The starting design was an 85-residue helical minibinder set against a DUF4833 domain-containing protein from Mucilaginibacter.

Target sequence: MKIAAAILLNFSLLLHTSFTYKTVSNTTIDVTTATDTASRKVKPKAMSFPVPAVANKLFYIQRDPNTNTIIYDLNVDNKGQLDTDNPVHPYWIKYNEKGQKEELNFIQRKFAYGVVTKPLDNGKFDVRLVSYKKYPLSLMKSATDNKYHIYATIGKKEAIVTRIFVRIDGGTFWIPNVLYVEVKGNDPITGKEVIERFKP

Starting binder sequence: MSPQAREVVNLFLQFLELLLKEAEDEGSEKNAQEVRQMIAGVKEYAGELDSLEVVEMLLFLSRNSEDPGEVRIREKLQKIQAEMQ

Folding the sequences together gives this model.
Amino acid sequence: MKIAAAILLNFSLLLHTSFTYKTVSNTTIDVTTATDTASRKVKPKAMSFPVPAVANKLFYIQRDPNTNTIIYDLNVDNKGQLDTDNPVHPYWIKYNEKGQKEELNFIQRKFAYGVVTKPLDNGKFDVRLVSYKKYPLSLMKSATDNKYHIYATIGKKEAIVTRIFVRIDGGTFWIPNVLYVEVKGNDPITGKEVIERFKP
Amino acid sequence: MSPQAREVVNLFLQFLELLLKEAEDEGSEKNAQEVRQMIAGVKEYAGELDSLEVVEMLLFLSRNSEDPGEVRIREKLQKIQAEMQ
């Protein structure tokens, strides 16, 4: 039992920080309460999620209700030169544990939180999340601050992406019911925050 | 182990073998070793795996794949999932 759970735990790190496998080993989580609370009405969570204090962060992803966060960094070497083959480096900050940095494993990169990048003209990159390739992202240098940012269309405006949040209400462990994806960013000229929600 | 459970384990191993080949083709010994460890674990503990959970996991992992081998595995898993209902 525990060894089979350990095998599946390695795979479960693809989606979540192992609610199911921690629940199997731990009796403190009330499954009925979580289901009842979340299933009746969809509202934006008022819960406080951590805001990562990470230099060179392009954006981050959080999935309700887990505070563990995937950071997407600009991938530069010691001299500040961009790795043009792999310009974006995703990794965990495990806020639900001790706040430690952890690299994604191969499965997590390939199927959940990794990116596919394709160089474009003028030093820009097409960027796609492996888990939602329909949502176009662009990596390019801003003329205003001379820094790389991730750009997307957010609420009919091109904006600098800062956060993606996945709101989940029910479903199974492997097939969560995604209520919406929220993309948050800033207008590159005014700095005003823009937000869009969509159902994937 | 039932014939259906055996087929699910075989599909899981086939899926992992496709991933191993990809890691080897990319020259990543770190990724290849991660997958080899998963393959060994599945073989050693096959009788302890929950077939429905494995089917649901593999259907999720393969949901956006266009790789022909992964698509074939997904299609077989979809048929097995329908039989489980």

All structures and binding effects described here were computed, not measured.

On the binder's first helix, Phe12 lay against target Phe11, Phe15 and Leu19 met target Phe111, and Glu22 formed a salt bridge with target Lys110. The second helix covered target Asn105, Phe106 and Ile107. The third brought Glu56 and Met57 to target Trp174, and Leu61 to target Phe111. This design was the first baseline, and each variant was made from and compared with the best design so far.

## Variant 1: positions 31 and 53

Introducing Asn31Glu and Glu53Val gave looser predicted binding. Binder Asn31 had rested on target Phe106 and hydrogen-bonded to target Arg109, while Glu53 only grazed target Trp174. Glutamate can pair with arginine, but its extra length may have spoiled the fit. The variant could not be placed reliably, so neither change could be singled out.

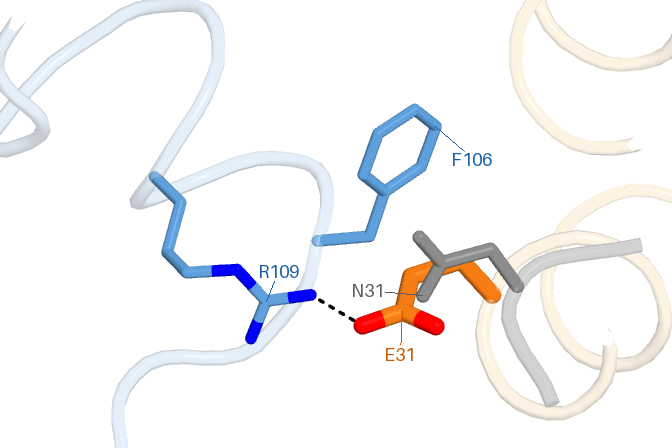
Asn31Glu is shown with the old side chain in gray, the new one in orange, and target Phe106 and Arg109 in blue. Each close-up shows one of several predicted models, with close polar atoms joined by dashes; a bond that most other predictions lack is treated as absent in the text.

## Variant 2: positions 57 and 60

Met57Ile with Phe60Ile was expected to weaken binding. Binder Met57 had spanned target Phe11 and Trp174, with Phe60 at the edge of the same tryptophan. No dependable arrangement emerged afterward. Isoleucine branches close to the backbone and may have lacked methionine's flexible reach between the two rings.

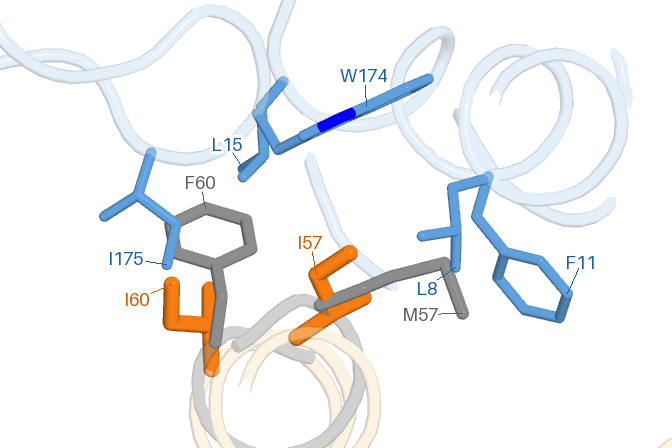
Met57Ile and Phe60Ile appear beside target Phe11, Trp174 and Ile175.

## Variant 3: positions 12 and 19

Phe12Ile and Leu19Phe seemed to leave predicted affinity lower. Binder Phe12 had contacted target Phe11, and Leu19 had lain against target Lys110 and Phe111. The pair kept both sites hydrophobic but redistributed their bulk, which suggested a problem of shape, although the new contacts were uncertain.

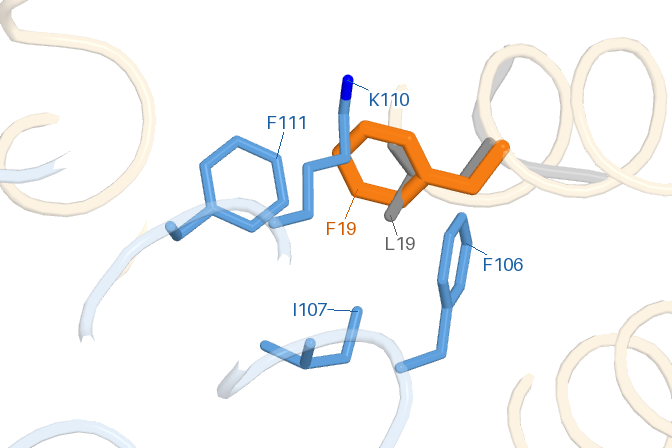
Leu19Phe is overlaid on the baseline's pose near target Phe106, Ile107, Lys110 and Phe111.

## Variant 4: positions 15 and 56

With Phe15Ile and Glu56Thr in place, modelled binding became much looser. Binder Phe15 had met target Phe111, and Glu56 had lain along target Trp174. Both replacements were shorter and branched, and may have withdrawn surface from two aromatic contacts at once. The prediction offered no firm structure against which to check this.

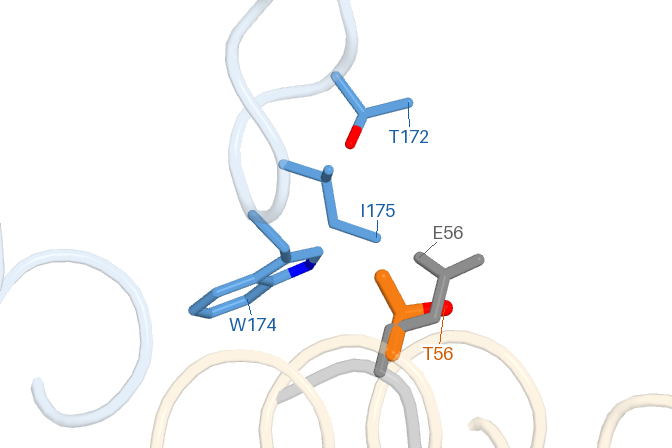
Glu56Thr is drawn with target Thr172, Trp174 and Ile175.

## Variant 5: positions 53 and 60

Glu53Met with Phe60Val was expected to leave binding about as it was. Both original binder residues had only brushed target Trp174. In a shifted pose, Met53 lay against target Phe173 and Trp174, with a backbone hydrogen bond to the latter, and Val60 met target Trp174 and Ile175. The added contacts did not explain the flat result, and the changes were not kept.

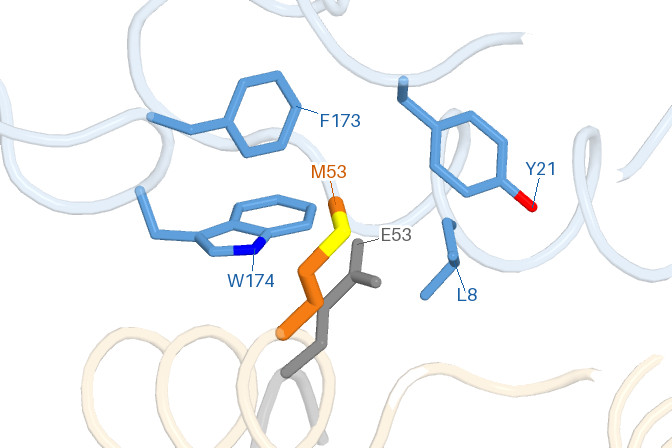
Glu53Met is shown among target Leu8, Tyr21, Phe173 and Trp174.

## Variant 6: positions 35 and 61

Val35Tyr and Leu61Trp appeared to leave computed affinity far lower. Binder Val35 had sat against target Phe106, and Leu61 against target Phe111. Since aliphatic side chains already reached those rings, large aromatics may have crowded the interface. The model found no convincing placement for this variant.

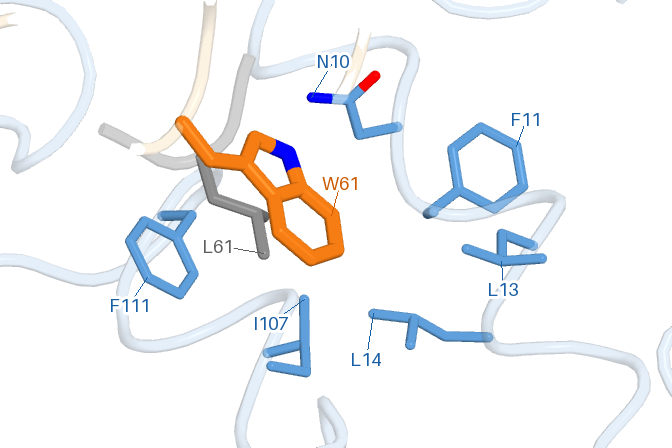
Leu61Trp is seen with target Phe11, Ile107 and Phe111.

## Variant 7: positions 53 and 70

When Glu53Asp and Glu70Phe were introduced, predicted binding held roughly steady. Binder Asp53 skimmed target Trp174, as the glutamate had. The binder shifted, and Phe70 on its fourth helix settled against target Lys110 and Phe111, which Glu70 had scarcely reached. A ring seemed suited to that surface, yet the pair brought no clear gain and the baseline stood.

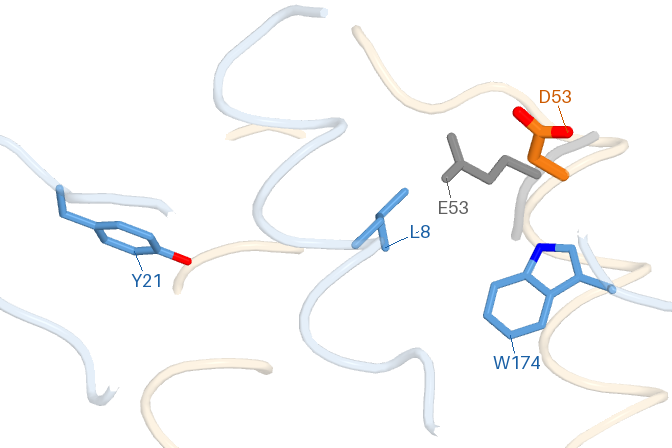
Glu53Asp is pictured near target Leu8, Tyr21 and Trp174.

## Variant 8: positions 31 and 64

Asn31Trp with Asn64Tyr was predicted to weaken binding. Binder Asn31 had touched target Phe106 and hydrogen-bonded to target Arg109, while Asn64, in a loop, lightly met target Val130 and Ser131. Tryptophan has no side-chain oxygen to accept a bond from arginine, which may have contributed, though the resulting geometry remained unresolved.

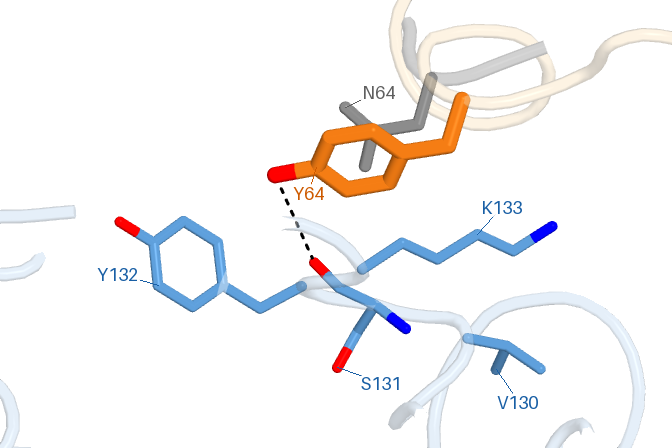
Asn64Tyr is shown alongside target Val130, Ser131, Tyr132 and Lys133.

## Variant 9: positions 22 and 57

Glu22Phe and Met57Trp seemed to lower modelled affinity sharply. The first change removed the binder's salt bridge to target Lys110. The second put a rigid double ring where methionine had fitted against target Phe11 and Trp174. Without a trustworthy pose, lost charge pairing could not be separated from possible crowding.

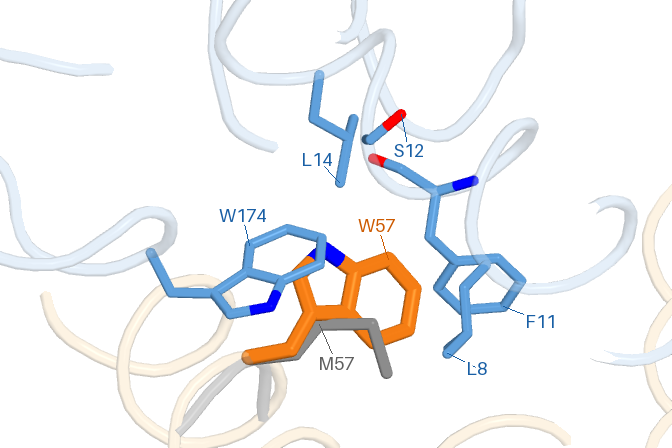
Met57Trp is superimposed on the baseline's pose beside target Leu8, Phe11 and Trp174.

## Variant 10: positions 19 and 70

Introducing Leu19Ala and Glu70Phe gave much tighter predicted binding. Binder Leu19 had pressed on target Lys110 and Phe111, whereas Ala19 only skirted target Phe106 and Ile107. Phe70 replaced a marginal contact with direct packing against target Phe111. The binder moved, bringing its Phe12 onto target Leu8 and its Met38 onto target Ile7 and Leu8.

Glu70Phe had made little difference alongside Glu53Asp, so the smaller residue at 19 probably mattered, alone or together with Phe70, perhaps by giving the helices room to settle. Both changes entered the baseline.

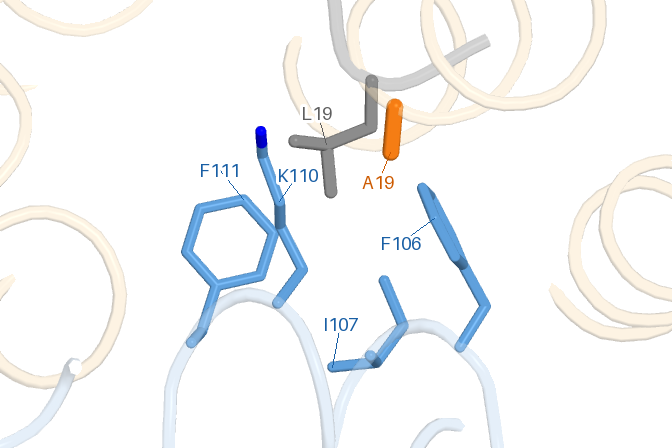
Leu19Ala is drawn with target Phe106, Ile107, Lys110 and Phe111.

## Variant 11: positions 57 and 60

Met57Leu with Phe60Ile was expected to weaken binding greatly. In the new baseline, binder Met57 contacted target Ala4, Leu8 and Trp174, and Phe60 also leaned on that tryptophan. The variant had no well-defined seat on the target. As in variant 2, hydrophobic character alone apparently could not replace the reach and shape of this pair.

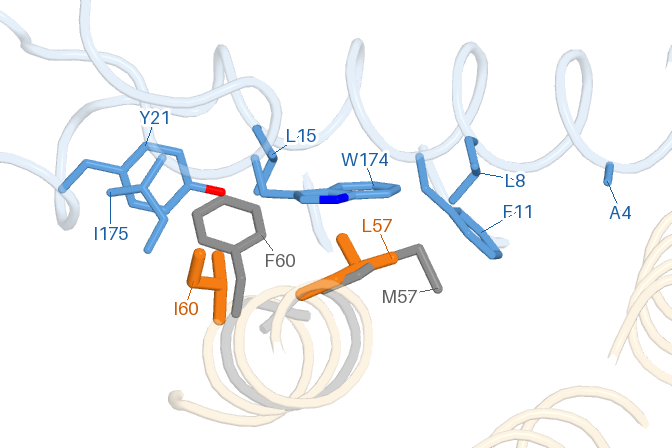
Met57Leu and Phe60Ile appear with target Ala4, Leu8, Phe11 and Trp174.

## Variant 12: positions 22 and 81

Glu22Asp and Gln81Tyr appeared to leave predicted affinity higher. The shorter binder Asp22 kept the salt bridge to target Lys110 and also packed against it. Tyr81 made glancing contact with target Ile175, where Gln81 had no consistent partner.

As the pose adjusted, binder Glu56 reached target Thr172, while Phe12 and Met38 gave up the contacts gained in variant 10. A snugger charge pair may have helped, but neither change was tested alone. Both were carried forward.

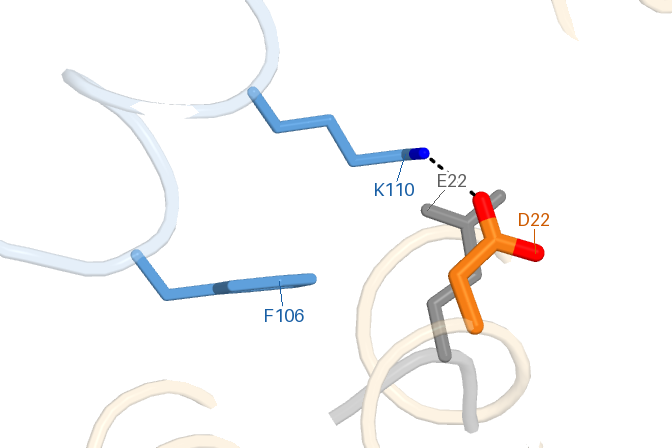
Glu22Asp is shown beside target Phe106 and Lys110.

## Variant 13: positions 19, 35 and 70

With Ala19Tyr, Val35Arg and Phe70Met introduced, computed binding was far looser. Binder Ala19 had lain just within reach of target Phe106, Ile107 and Phe111, with Val35 against the first of these rings and Phe70 against the second. Added bulk at 19 and a charge at 35 plausibly disturbed this nonpolar patch, but the complex was too uncertain to apportion the loss.

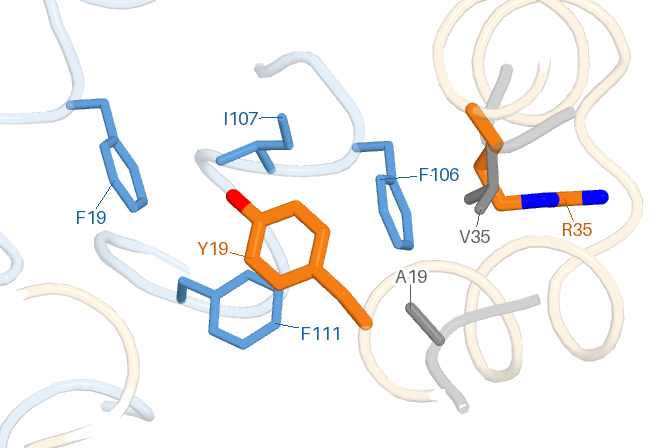
Ala19Tyr and Val35Arg are seen near target Phe106, Ile107 and Phe111.

## Variant 14: positions 22, 65 and 70

Asp22Ile, Ser65Val and Phe70Leu together were expected to improve binding. Binder residue 22 traded its salt bridge for packing against target Phe106, and in the altered pose binder Glu26 paired with target Lys110 instead. Val65 reached target Phe111 from a loop where serine had made no lasting contact, and Leu70 stayed on the same ring.

Binder Ala19 also closed onto target Phe111, and Phe60 onto target Ala112. The gain may have come from covering both target phenylalanines more fully while preserving a charge pair. All three changes joined the baseline.

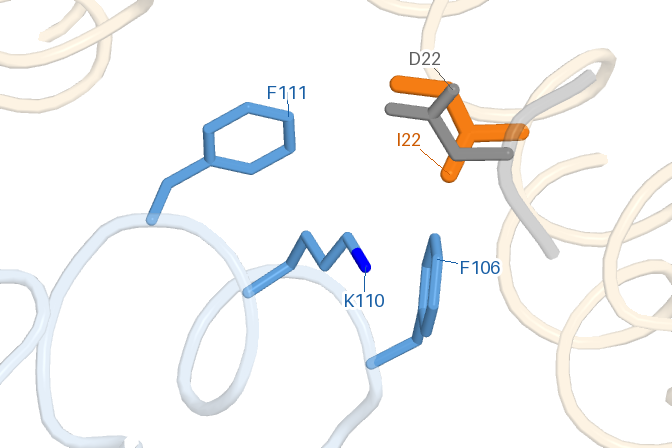
Asp22Ile is pictured with target Phe106, Lys110 and Phe111.

## Variant 15: positions 19 and 56

Ala19Tyr and Glu56Ile seemed to leave modelled affinity much lower. Binder Ala19 had sat directly against target Phe111, probably with little room for a ring. Glu56 had contacted target Thr172, Trp174 and Ile175, making a hydrogen bond to the threonine that an isoleucine side chain could not supply. Either change might account for the loss, as no reliable binding mode was found.

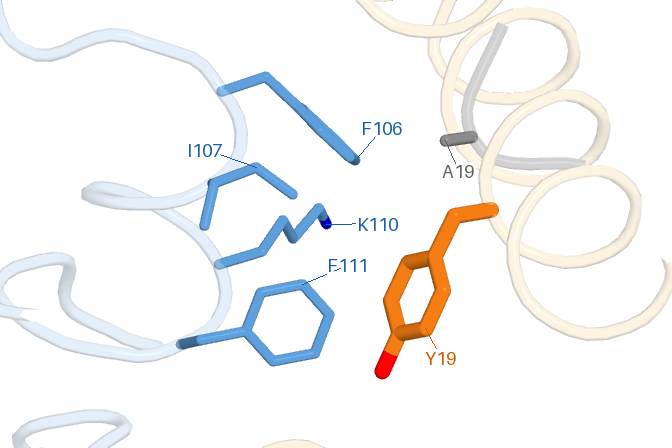
Ala19Tyr is drawn among target Phe106, Ile107, Lys110 and Phe111.

## Variant 16: positions 16 and 23

Introducing Leu16Tyr and Ala23Leu loosened predicted binding severely. Binder Leu16 had lightly touched target Leu9 and Ile107, and Ala23 had rested on target Phe106. Both changes enlarged side chains on the first helix and may have held it off the target, although the variant's placement remained in doubt.

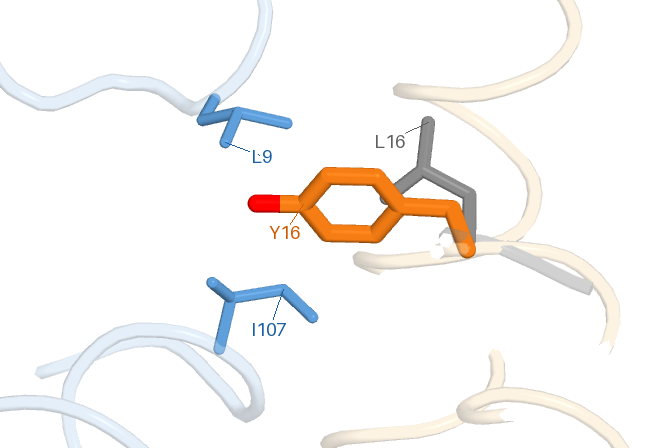
Leu16Tyr is laid onto the baseline's pose next to target Leu9 and Ile107.

## The resulting design

Variant 14 was the best overall, with predicted binding far better than that of the start. It carried Leu19Ala, Glu22Ile, Ser65Val, Glu70Leu and Gln81Tyr.

Final binder sequence: MSPQAREVVNLFLQFLELALKIAEDEGSEKNAQEVRQMIAGVKEYAGELDSLEVVEMLLFLSRNVEDPGLVRIREKLQKIYAEMQ

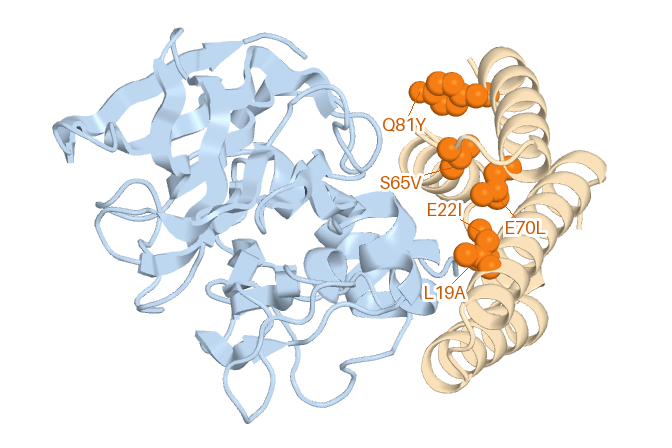
The whole final complex is shown with the target in pale blue, the binder in pale orange, and side chains that differ from the start as orange spheres.

## What the predictions favored

The predictions favored a close nonpolar fit around the target helix bearing Phe106 and Phe111. Binder Ile22, Ala23 and Val35 covered the first ring, while Phe15, Ala19, Leu61, Val65 and Leu70 surrounded the second. Apart from Phe15, these were all small or medium aliphatic residues. Polar contacts bordered the patch: binder Glu26 paired with target Lys110, Asn31 hydrogen-bonded to target Arg109, and Glu34 and Asn64 bonded to the target backbone.

Around target Trp174, the preferred binder had a flexible methionine at 57, an aromatic ring at 60 and a glutamate at 56 that hydrogen-bonded to target Thr172. Positions 53 and 60 had tolerated some substitution in the starting design. Binder Phe12, Met38, Tyr45 and Leu49 added hydrophobic cover along the target's N-terminal segment.

The changes to avoid, with the caution that each was tested only alongside others, were added bulk at binder positions 16, 19, 23, 35 and 61, and replacement of Phe12, Phe15, Asn31, Glu56 or Met57. Above all, the predictions favored a small residue at 19, with aliphatic neighbors fitted around the target's own aromatic rings.